# Exploring a nanobody's interface with UPF0102 protein A3K52_02225

The target, UPF0102 protein A3K52_02225 from Candidatus Roizmanbacteria: MMPSSTQVGKLGEKIATDFLTTKGFMIKERNFRTKSGEIDIIAQKDRTIFFIEVKTRVGIKKGKPYESVTPRKLSHLKHTSELYVLQNNLKTYKLSLNVISIILSKDQKVQKLDYFDDVML

The starting nanobody, numbered sequentially like the target: QVQLVESGGGSVQAGGSLRLSCAASGSFFSDADLGWYRQAPGKQRELVAAINDEDSQLYADFVKGRFTISRDNAKNTVYLQMNSLKPEDTAVYYCKARRVDVSGYGGRDSYWGQGTQVTVSS

The two are predicted to dock like this:
């Protein structure tokens, strides 16, 4: 069975939501879209709203022993998060931009999961 | 109270290298998420590299393998080794630490250094 990149991405998001739920986060929204961008997962814990980009790969290959993210993606994530805050009256909450990196084995088992907390300014 | 002190900035020619250091006070360093950010004149501050408490690394894609983030917990220091520098890397570089603890708002406090200038001439 050969998974597509879309199937890998959806599996990664499910793994990320399960991870967050296990850590006591409440999942508020998934795949939130605006003109300024898209946010994969929006979660809450206490008085903090977490905006999360999920990156999922199969195996470590092609000379990438580390994750990368574009400044444009982070900028779009920031602007989209600000819109979410305004639309939902969350001005008093603390905001956090985060990246979850997931590496799957060829048989779709989680090989590694990394959480990069608060990578915004 | 946590203090972050950057050093290692300066002027270099394109193609050159610099190693930035950021020393932190306090004993929480091994549990912290650490990062380097930069701000060029007229631009927004942007992430360059991050390293989590398990030493996994995240880079901005413009780094393209030229920079390496690392930490030395015995010295409470985070480093940014910058190779193959380009004029567009010219900016003030800031280190950031985020403590893993229970504080208000269910989150963590973030601490910033004062910045160190990096200038790359063509």
């Amino acid at each position: 069975m050969m998974p597509s990149s879309t199937q890998v991405g959806k599996l990664g998001e499910k793994i990320a939501t399960d991870f967050l739920t296990t850590k006591g986060f409440m999942i508020k929204e998934r795949n939130f879209r605006t003109k300024s961008g898209e946010i994969d997962i929006i979660a809450q814990k206490d008085r903090t709203i977490f905006f999360i980009e999920v990156k999922t790969r199969v195996g470590i290959k092609k000379g990438k022993p580390y994750e990368s993210v574009t400044p444009r993606k982070l900028s779009h994530l920031k602007h989209t998060s600000e819109l979410y805050v305004l639309q939902n009256n969350l001005k008093t909450y603390k905001l956090s931009l985060n990246v979850i990196s997931i590496i799957l084995s060829k048989d779709q088992k989680v090989q590694k999961l990394d959480y990069f907390d608060d990578v915004m300014l | 109270q946590v203090q972050l002190v950057e050093s290692g900035g300066g002027s270099v020619q394109a193609g050159g290298s610099l190693r930035l250091s950021c020393a932190a006070s306090g004993s929480f360093f091994s549990d912290a998420d650490l990062g380097w950010y930069r701000q060029a004149p007229g631009k927004q501050r942007e992430l360059v590299a991050a390293i989590n408490d398990e030493d996994s690394q995240l880079y901005a894609d413009f780094v393209k393998g030229r920079f390496t983030i690392s930490r030395d917990n015995a010295k409470n220091t985070v480093y940014l080794q910058m190779n193959s520098l380009k004029p567009e890397d010219t900016a003030v570089y800031y280190c950031k630490a985020r403590r893993v603890d229970v504080s208000g708002y269910g989150g963590r406090d973030s601490y910033w250094g004062q910045g160190t200038q990096v200038t790359v001439s063509s």

All structures and binding outcomes here are computer predictions, not measurements.

## 1. S56Y and Y59N

Are the CDR2 replacements S56Y and Y59N an improvement on the starting design, our first reference? No, they are predicted to be a large step backward.

In the reference, S56 hydrogen-bonds to the target's K112 and D114 and rests against D114 and F116. The binder's Y59 lies against target Y66 and pairs its backbone with E67 and V69. The mutant has no reliable pose. A bulky ring at 56 may not fit, but either replacement could be responsible.

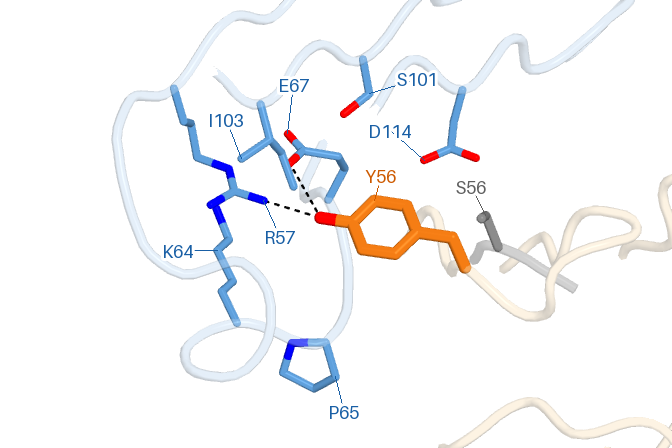
S56Y near the target's E67, S101 and D114, with the old side chain gray, the new one orange and target residues blue. Only one of the repeated predictions is pictured each time, with dashes for its possible hydrogen bonds; the text counts only contacts that most of the models share.

## 2. L58I and R108H

With L58I in CDR2 and R108H in CDR3, does the mutant bind more tightly than the reference? No, it is predicted to bind less tightly.

L58 nestles among the target's E67, S68, V69, V99 and F116. Isoleucine, equally hydrophobic but branched nearer the backbone, loses S68. Binder position 108 only grazes target K94 before and after, so a poorer fit at 58 is the likelier, though unproven, cause.

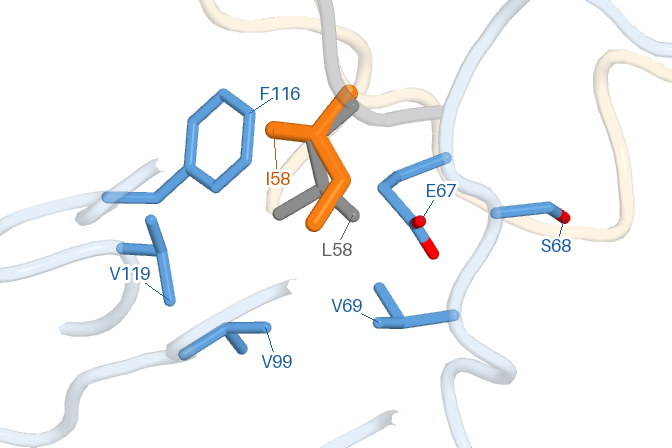
L58I among the target's E67, S68, V69, V99 and F116.

## 3. Y59G and G106Q

Would Y59G in CDR2 and G106Q in CDR3 strengthen the binder's grip? No, predicted binding stays roughly where it was.

Glycine gives up the packing on target Y66 but keeps the backbone hydrogen bonds to E67 and V69, which need no side chain. The binder's Q57 now leans on Y66, perhaps compensating. Its L58 trades target S68 for V119, and its S56 lets go of K112. Position 106 makes no lasting contact either way.

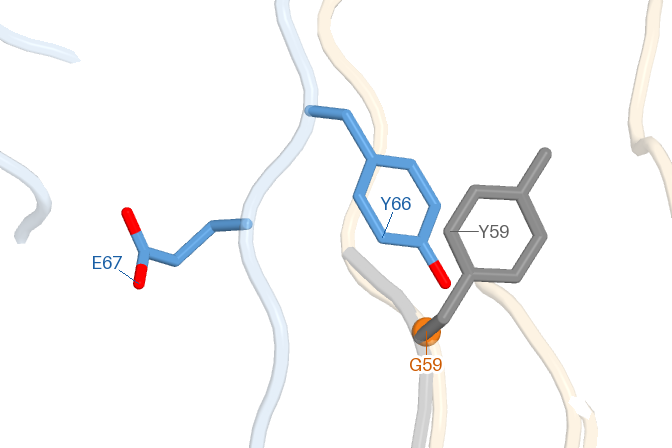
Y59G beside the target's Y66 and E67.

## 4. Q57E and Y105A

Do Q57E in CDR2 and Y105A in CDR3 improve binding? Yes, they are predicted to.

Glutamate keeps glutamine's backbone pairing with target E67. The binder's Y105 has no stable contact, whereas alanine settles against target F50, possibly because a small side chain lets the loop approach. We cannot divide the credit, and both replacements enter the new reference.

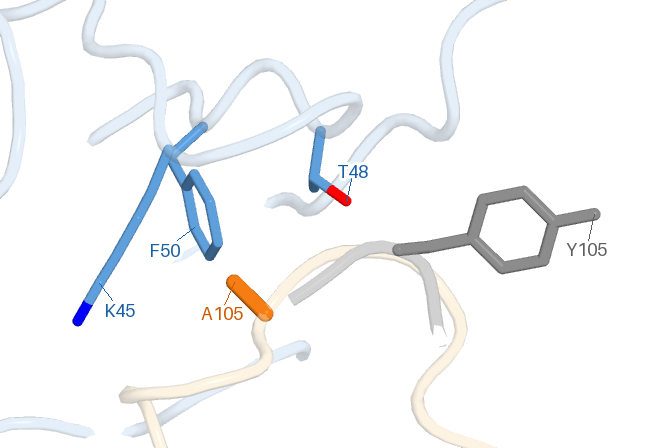
Y105A near the target's K45, T48 and F50, with the old binder overlaid on the new pose.

## 5. S56F and S103T

Is a mutant with S56F in CDR2 and S103T in CDR3 an improvement on this reference? No, the prediction is a major setback.

No dependable pose emerges. The binder's S103 only brushes target K45, so it has little to lose. At 56, phenylalanine adds bulk and removes the hydroxyl available to target K112 and D114. A ring here has again accompanied a lost pose, which suggests crowding.

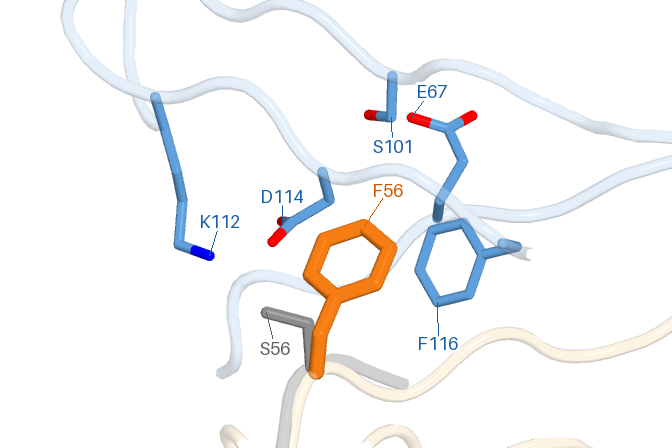
S56F near the target's K112, D114 and F116, with the mutant overlaid on the earlier pose.

## 6. Y59E

Does the CDR2 replacement Y59E make the nanobody bind more tightly? No, its modelled binding is weaker.

Glutamate preserves the backbone pairing with target E67 and V69 and the packing on Y66. It even adds a hydrogen bond to Y66 and contact with S68, so the contacts do not explain the decline. Since the glycine mutant holds up without any ring, an unwelcome negative charge near target E67 is one possibility.

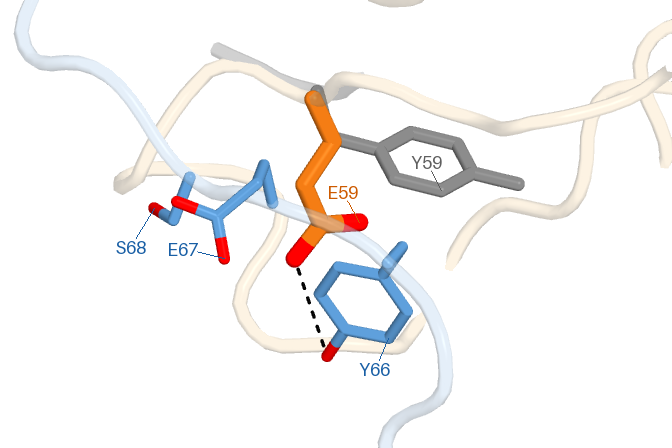
Y59E beside the target's Y66, E67 and S68.

## 7. S56G and D109S

Would S56G in CDR2 with D109S in CDR3 firm up the grip? No, computed binding hardly moves.

Glycine only skims the target's K112, D114 and F116, but the binder's N52 gains a hydrogen bond to D114, apparently taking over from serine. Binder position 109 loses its faint touch on target K94. Both replacements may be harmless, or their effects may cancel.

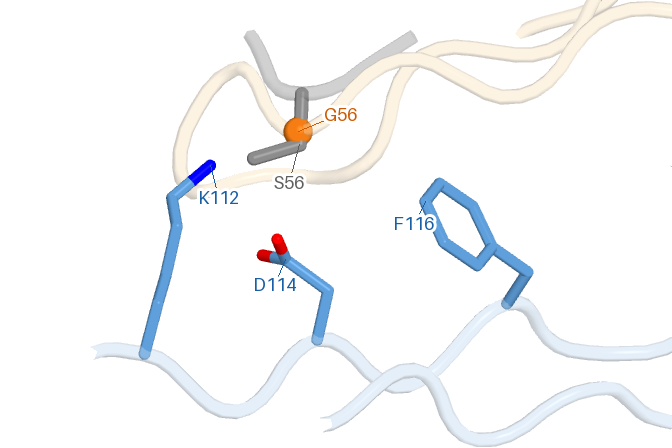
S56G near the target's K112, D114 and F116.

## 8. S56Q and G107A

Do S56Q in CDR2 and G107A in CDR3 help binding? No, they make predicted binding far worse.

Glutamine retains the hydrogen bond to target D114 and the packing on D114 and F116, losing the bond to K112. Alanine at 107 still grazes target K94 but no longer T48. These small losses hardly explain the drop, especially as glycine at 56 also gives up the K112 bond. Extra bulk at 56 is a suspect, although G107A could strain its loop.

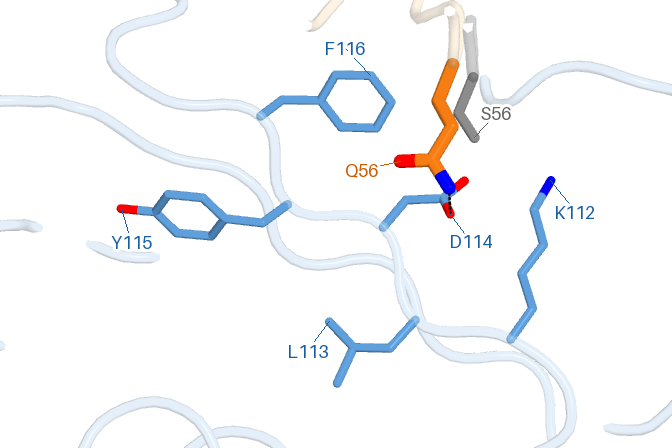
S56Q beside the target's K112, D114 and F116.

## 9. L58N

Is L58N, in CDR2, an improvement over the reference? No, it is a big step backward in predicted binding.

Leucine here contacts the target's E67, S68, V69, V99, F116 and V119. With asparagine, the nanobody finds no convincing pose. Asparagine is similar in size but polar, and the valines and phenylalanine offer its amide no side-chain hydrogen bonds. This lone replacement points to L58 as a hydrophobic anchor.

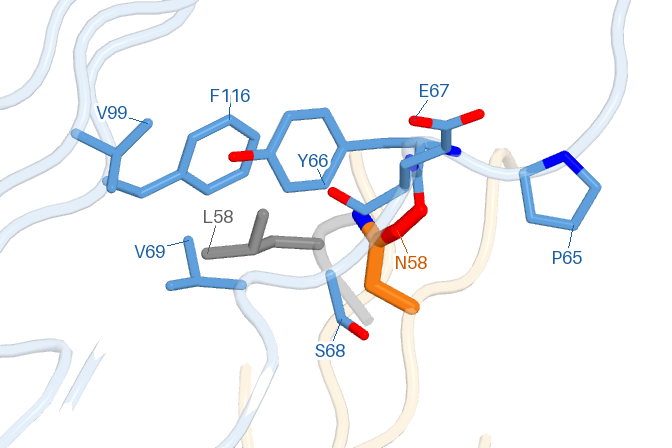
L58N with the target's E67, S68, V69, V99 and F116.

## 10. D33Q and E57M

Does the mutant carrying D33Q in CDR1 and E57M in CDR2 bind more tightly? Yes, it is expected to hold on more tightly.

D33 puts a negative charge close to the target's D117. Neutral glutamine removes that repulsion, packs against F116 and D117, and hydrogen-bonds to the D117 backbone. Methionine keeps the backbone pairing with target E67 and adds contact with K64, while the binder's L58 slips off target V99. Either replacement could supply the gain, and the reference now takes both.

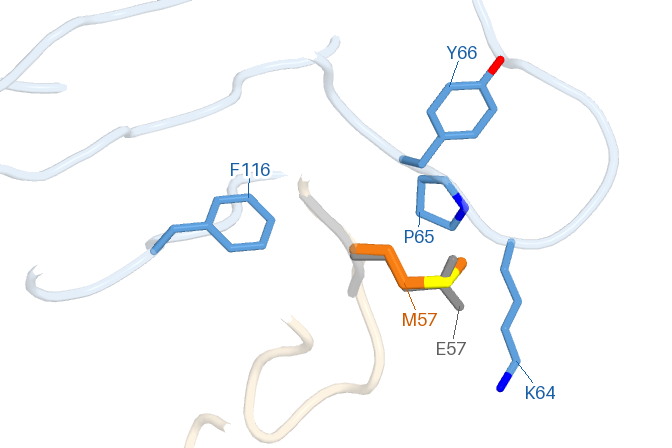
E57M near the target's K64, P65 and Y66.

## 11. S56G

Would S56G alone strengthen the grip of this updated reference? Yes, it strengthens predicted binding.

Serine's hydrogen bonds to target K112 and D114 disappear, and glycine makes only glancing contact with D114 and F116. However, the binder's N52 picks up a hydrogen bond to D114, and its L58 regains V99. Glycine's small size and flexibility probably let these CDR2 neighbors seat better. The earlier tie involved D109S and a different reference, and either could account for the contrast. S56G joins the reference.

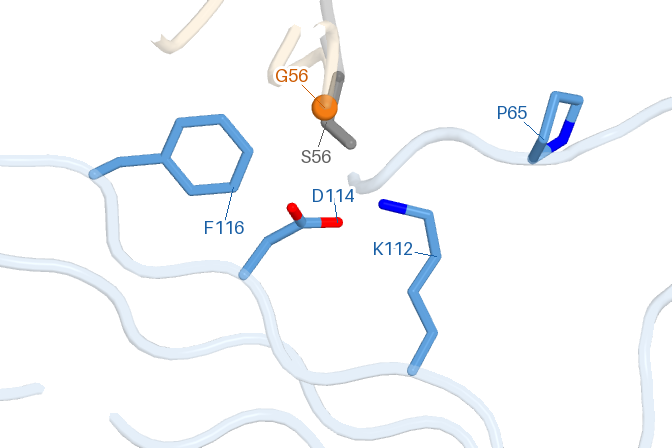
S56G near the target's K112, D114 and F116.

## 12. N52G and G56F

Do N52G and G56F, both in CDR2, improve binding? No, modelled binding becomes much worse.

N52 hydrogen-bonds to target D114 and the Y115 backbone and lies against F116, whereas glycine merely brushes D114 and F116. The nanobody adopts another pose, with F56 against the target's K55, S68, V99, S101 and F116. Lost hydrogen bonds and added bulk could both contribute, and the ring's new contacts do not make up the loss.

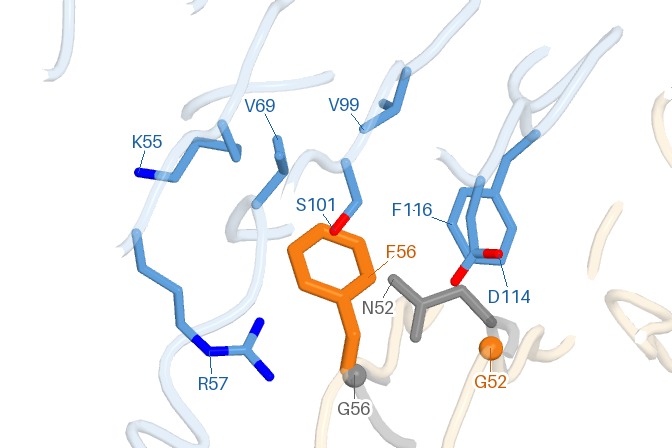
G56F and N52G near the target's K55, V99, D114 and F116, with the old binder overlaid on the new pose.

## 13. V102F and G104S

Are the CDR3 replacements V102F and G104S an improvement? No, the mutant is predicted to be on par with the reference.

V102 has no persistent contact, while phenylalanine reaches the target's F19, K23, F25 and Y115 and forms a backbone hydrogen bond to K45. The binder's V100 also gains target Y115 and D117. Serine at 104, like glycine, just grazes target K45 and D46. A ring should suit this aromatic patch, so the contacts leave the tie unexplained.

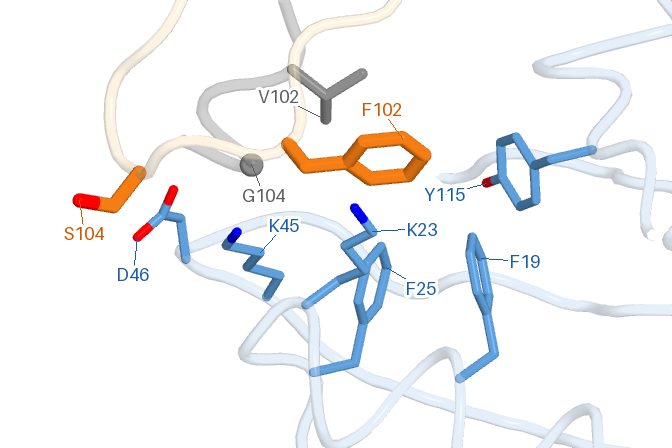
V102F and G104S near the target's F19, F25, K45 and Y115, with the old binder overlaid on the new pose.

## 14. S103Y

Does S103Y, in CDR3, give tighter binding? No, the mutant is predicted to bind about as tightly as the reference.

Serine has no regular partner in this reference, while tyrosine packs against the target's F25 and Y115. Perhaps the cost of holding the loop in place offsets what the ring gains.

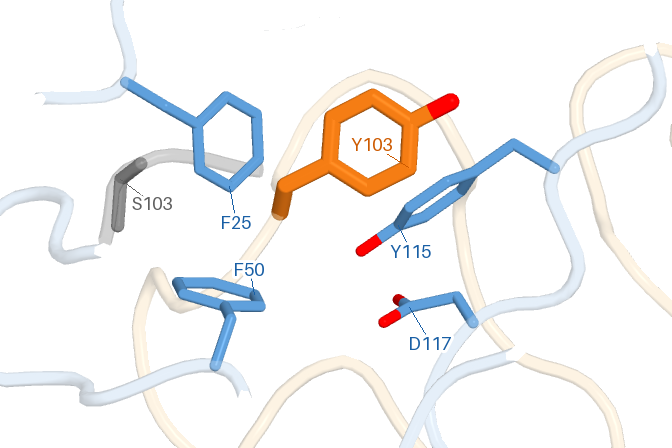
S103Y near the target's F25 and Y115, with the old binder overlaid on the new pose.

## 15. D53S and V102F

Would D53S in CDR2 with V102F in CDR3 strengthen the hold? No, computed binding is essentially unchanged.

Neither aspartate nor serine at 53 engages the target consistently, so this charge, unlike that of the binder's D33, has no evident clash to relieve. F102 again reaches the target's aromatic patch and K45, and the binder's V100 gains D117, with no net benefit.

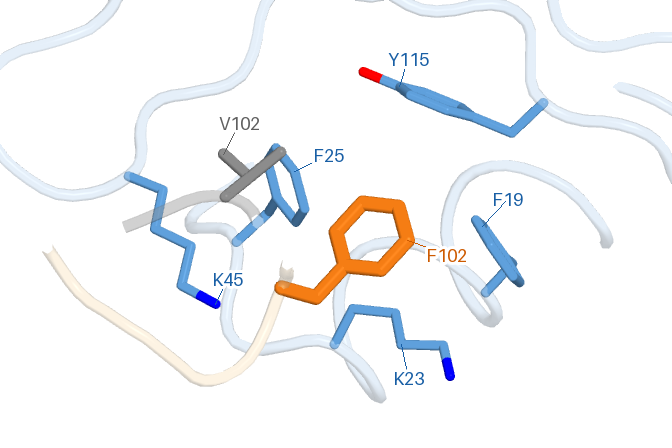
V102F near the target's F19, F25, K45 and Y115, with the old binder overlaid on the new pose.

## 16. G104S

Does G104S by itself improve binding? No, it is roughly neutral in the prediction.

Glycine at this CDR3 position lightly touches the target's K45 and D46, and serine touches only K45. The added hydroxyl finds no hydrogen-bond partner on the target, consistent with a peripheral position.

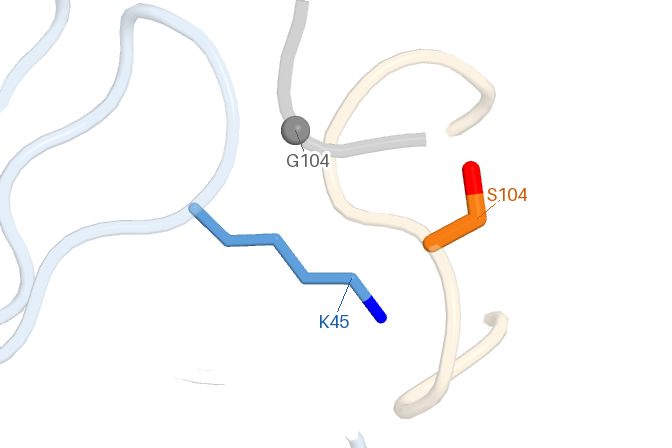
G104S near the target's K45, with the old binder overlaid on the new pose.

## 17. V102F

Is V102F on its own an improvement over the reference? No, predicted binding is level with it.

Unlike valine, phenylalanine packs against the target's F19, K23, F25 and Y115, with a backbone hydrogen bond to K45. With no partner replacement to mask a benefit, these extra CDR3 contacts appear to add little.

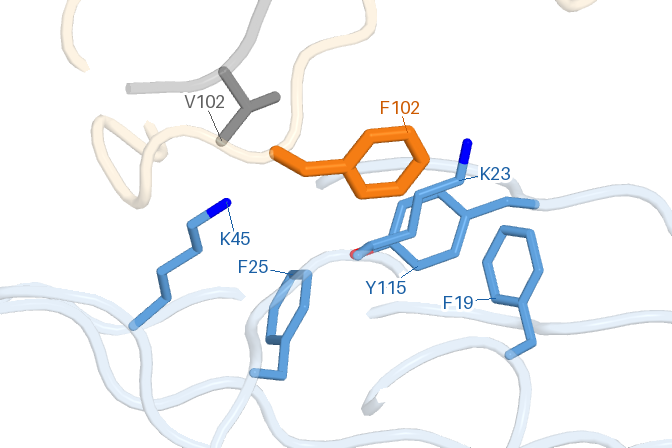
V102F among the target's F19, K23, F25 and Y115, with the old binder overlaid on the new pose.

## What the predictions favor

The best design is mutant 11, carrying D33Q, S56G, Q57M and Y105A relative to the start. Its interface is confidently modelled, and it is predicted to bind far better than the starting nanobody.

Its sequence: QVQLVESGGGSVQAGGSLRLSCAASGSFFSDAQLGWYRQAPGKQRELVAAINDEDGMLYADFVKGRFTISRDNAKNTVYLQMNSLKPEDTAVYYCKARRVDVSGAGGRDSYWGQGTQVTVSS

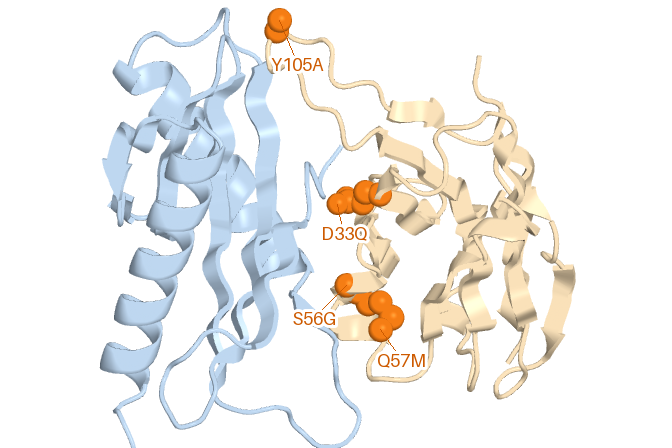
The final complex, with the target pale blue, the binder pale orange and side chains that differ from the start as orange spheres.

The predictions favor an interface built around CDR2. Keep leucine at binder position 58 for the target's V69, V99 and F116, and preserve the backbone pairing of binder residues 57, 59 and 61 with target E67 and V69. Methionine at 57 and tyrosine at 59 both pack against target Y66. Position 56 does best as glycine, alongside an N52 that hydrogen-bonds to target D114 and Y115.

Facing the target's acidic D117 and D118, the favored design offers neutral Q33 and positive K96, R98 and R108, with the arginines forming salt bridges. Its framework residues Y37, L47, F62 and W112 cover the target's V119, L74, P71 and L121, respectively, though these positions are untested. Alanine at 105, like the choices at 33 and 57, has support only as part of a pair.

The predictions argue against asparagine or glutamate at 58 and 59, respectively, and, less directly, against isoleucine at 58, aspartate at 33 and anything larger than serine at 56. Aromatic rings at 102 or 103 are tolerated, but their added contacts bring no predicted gain.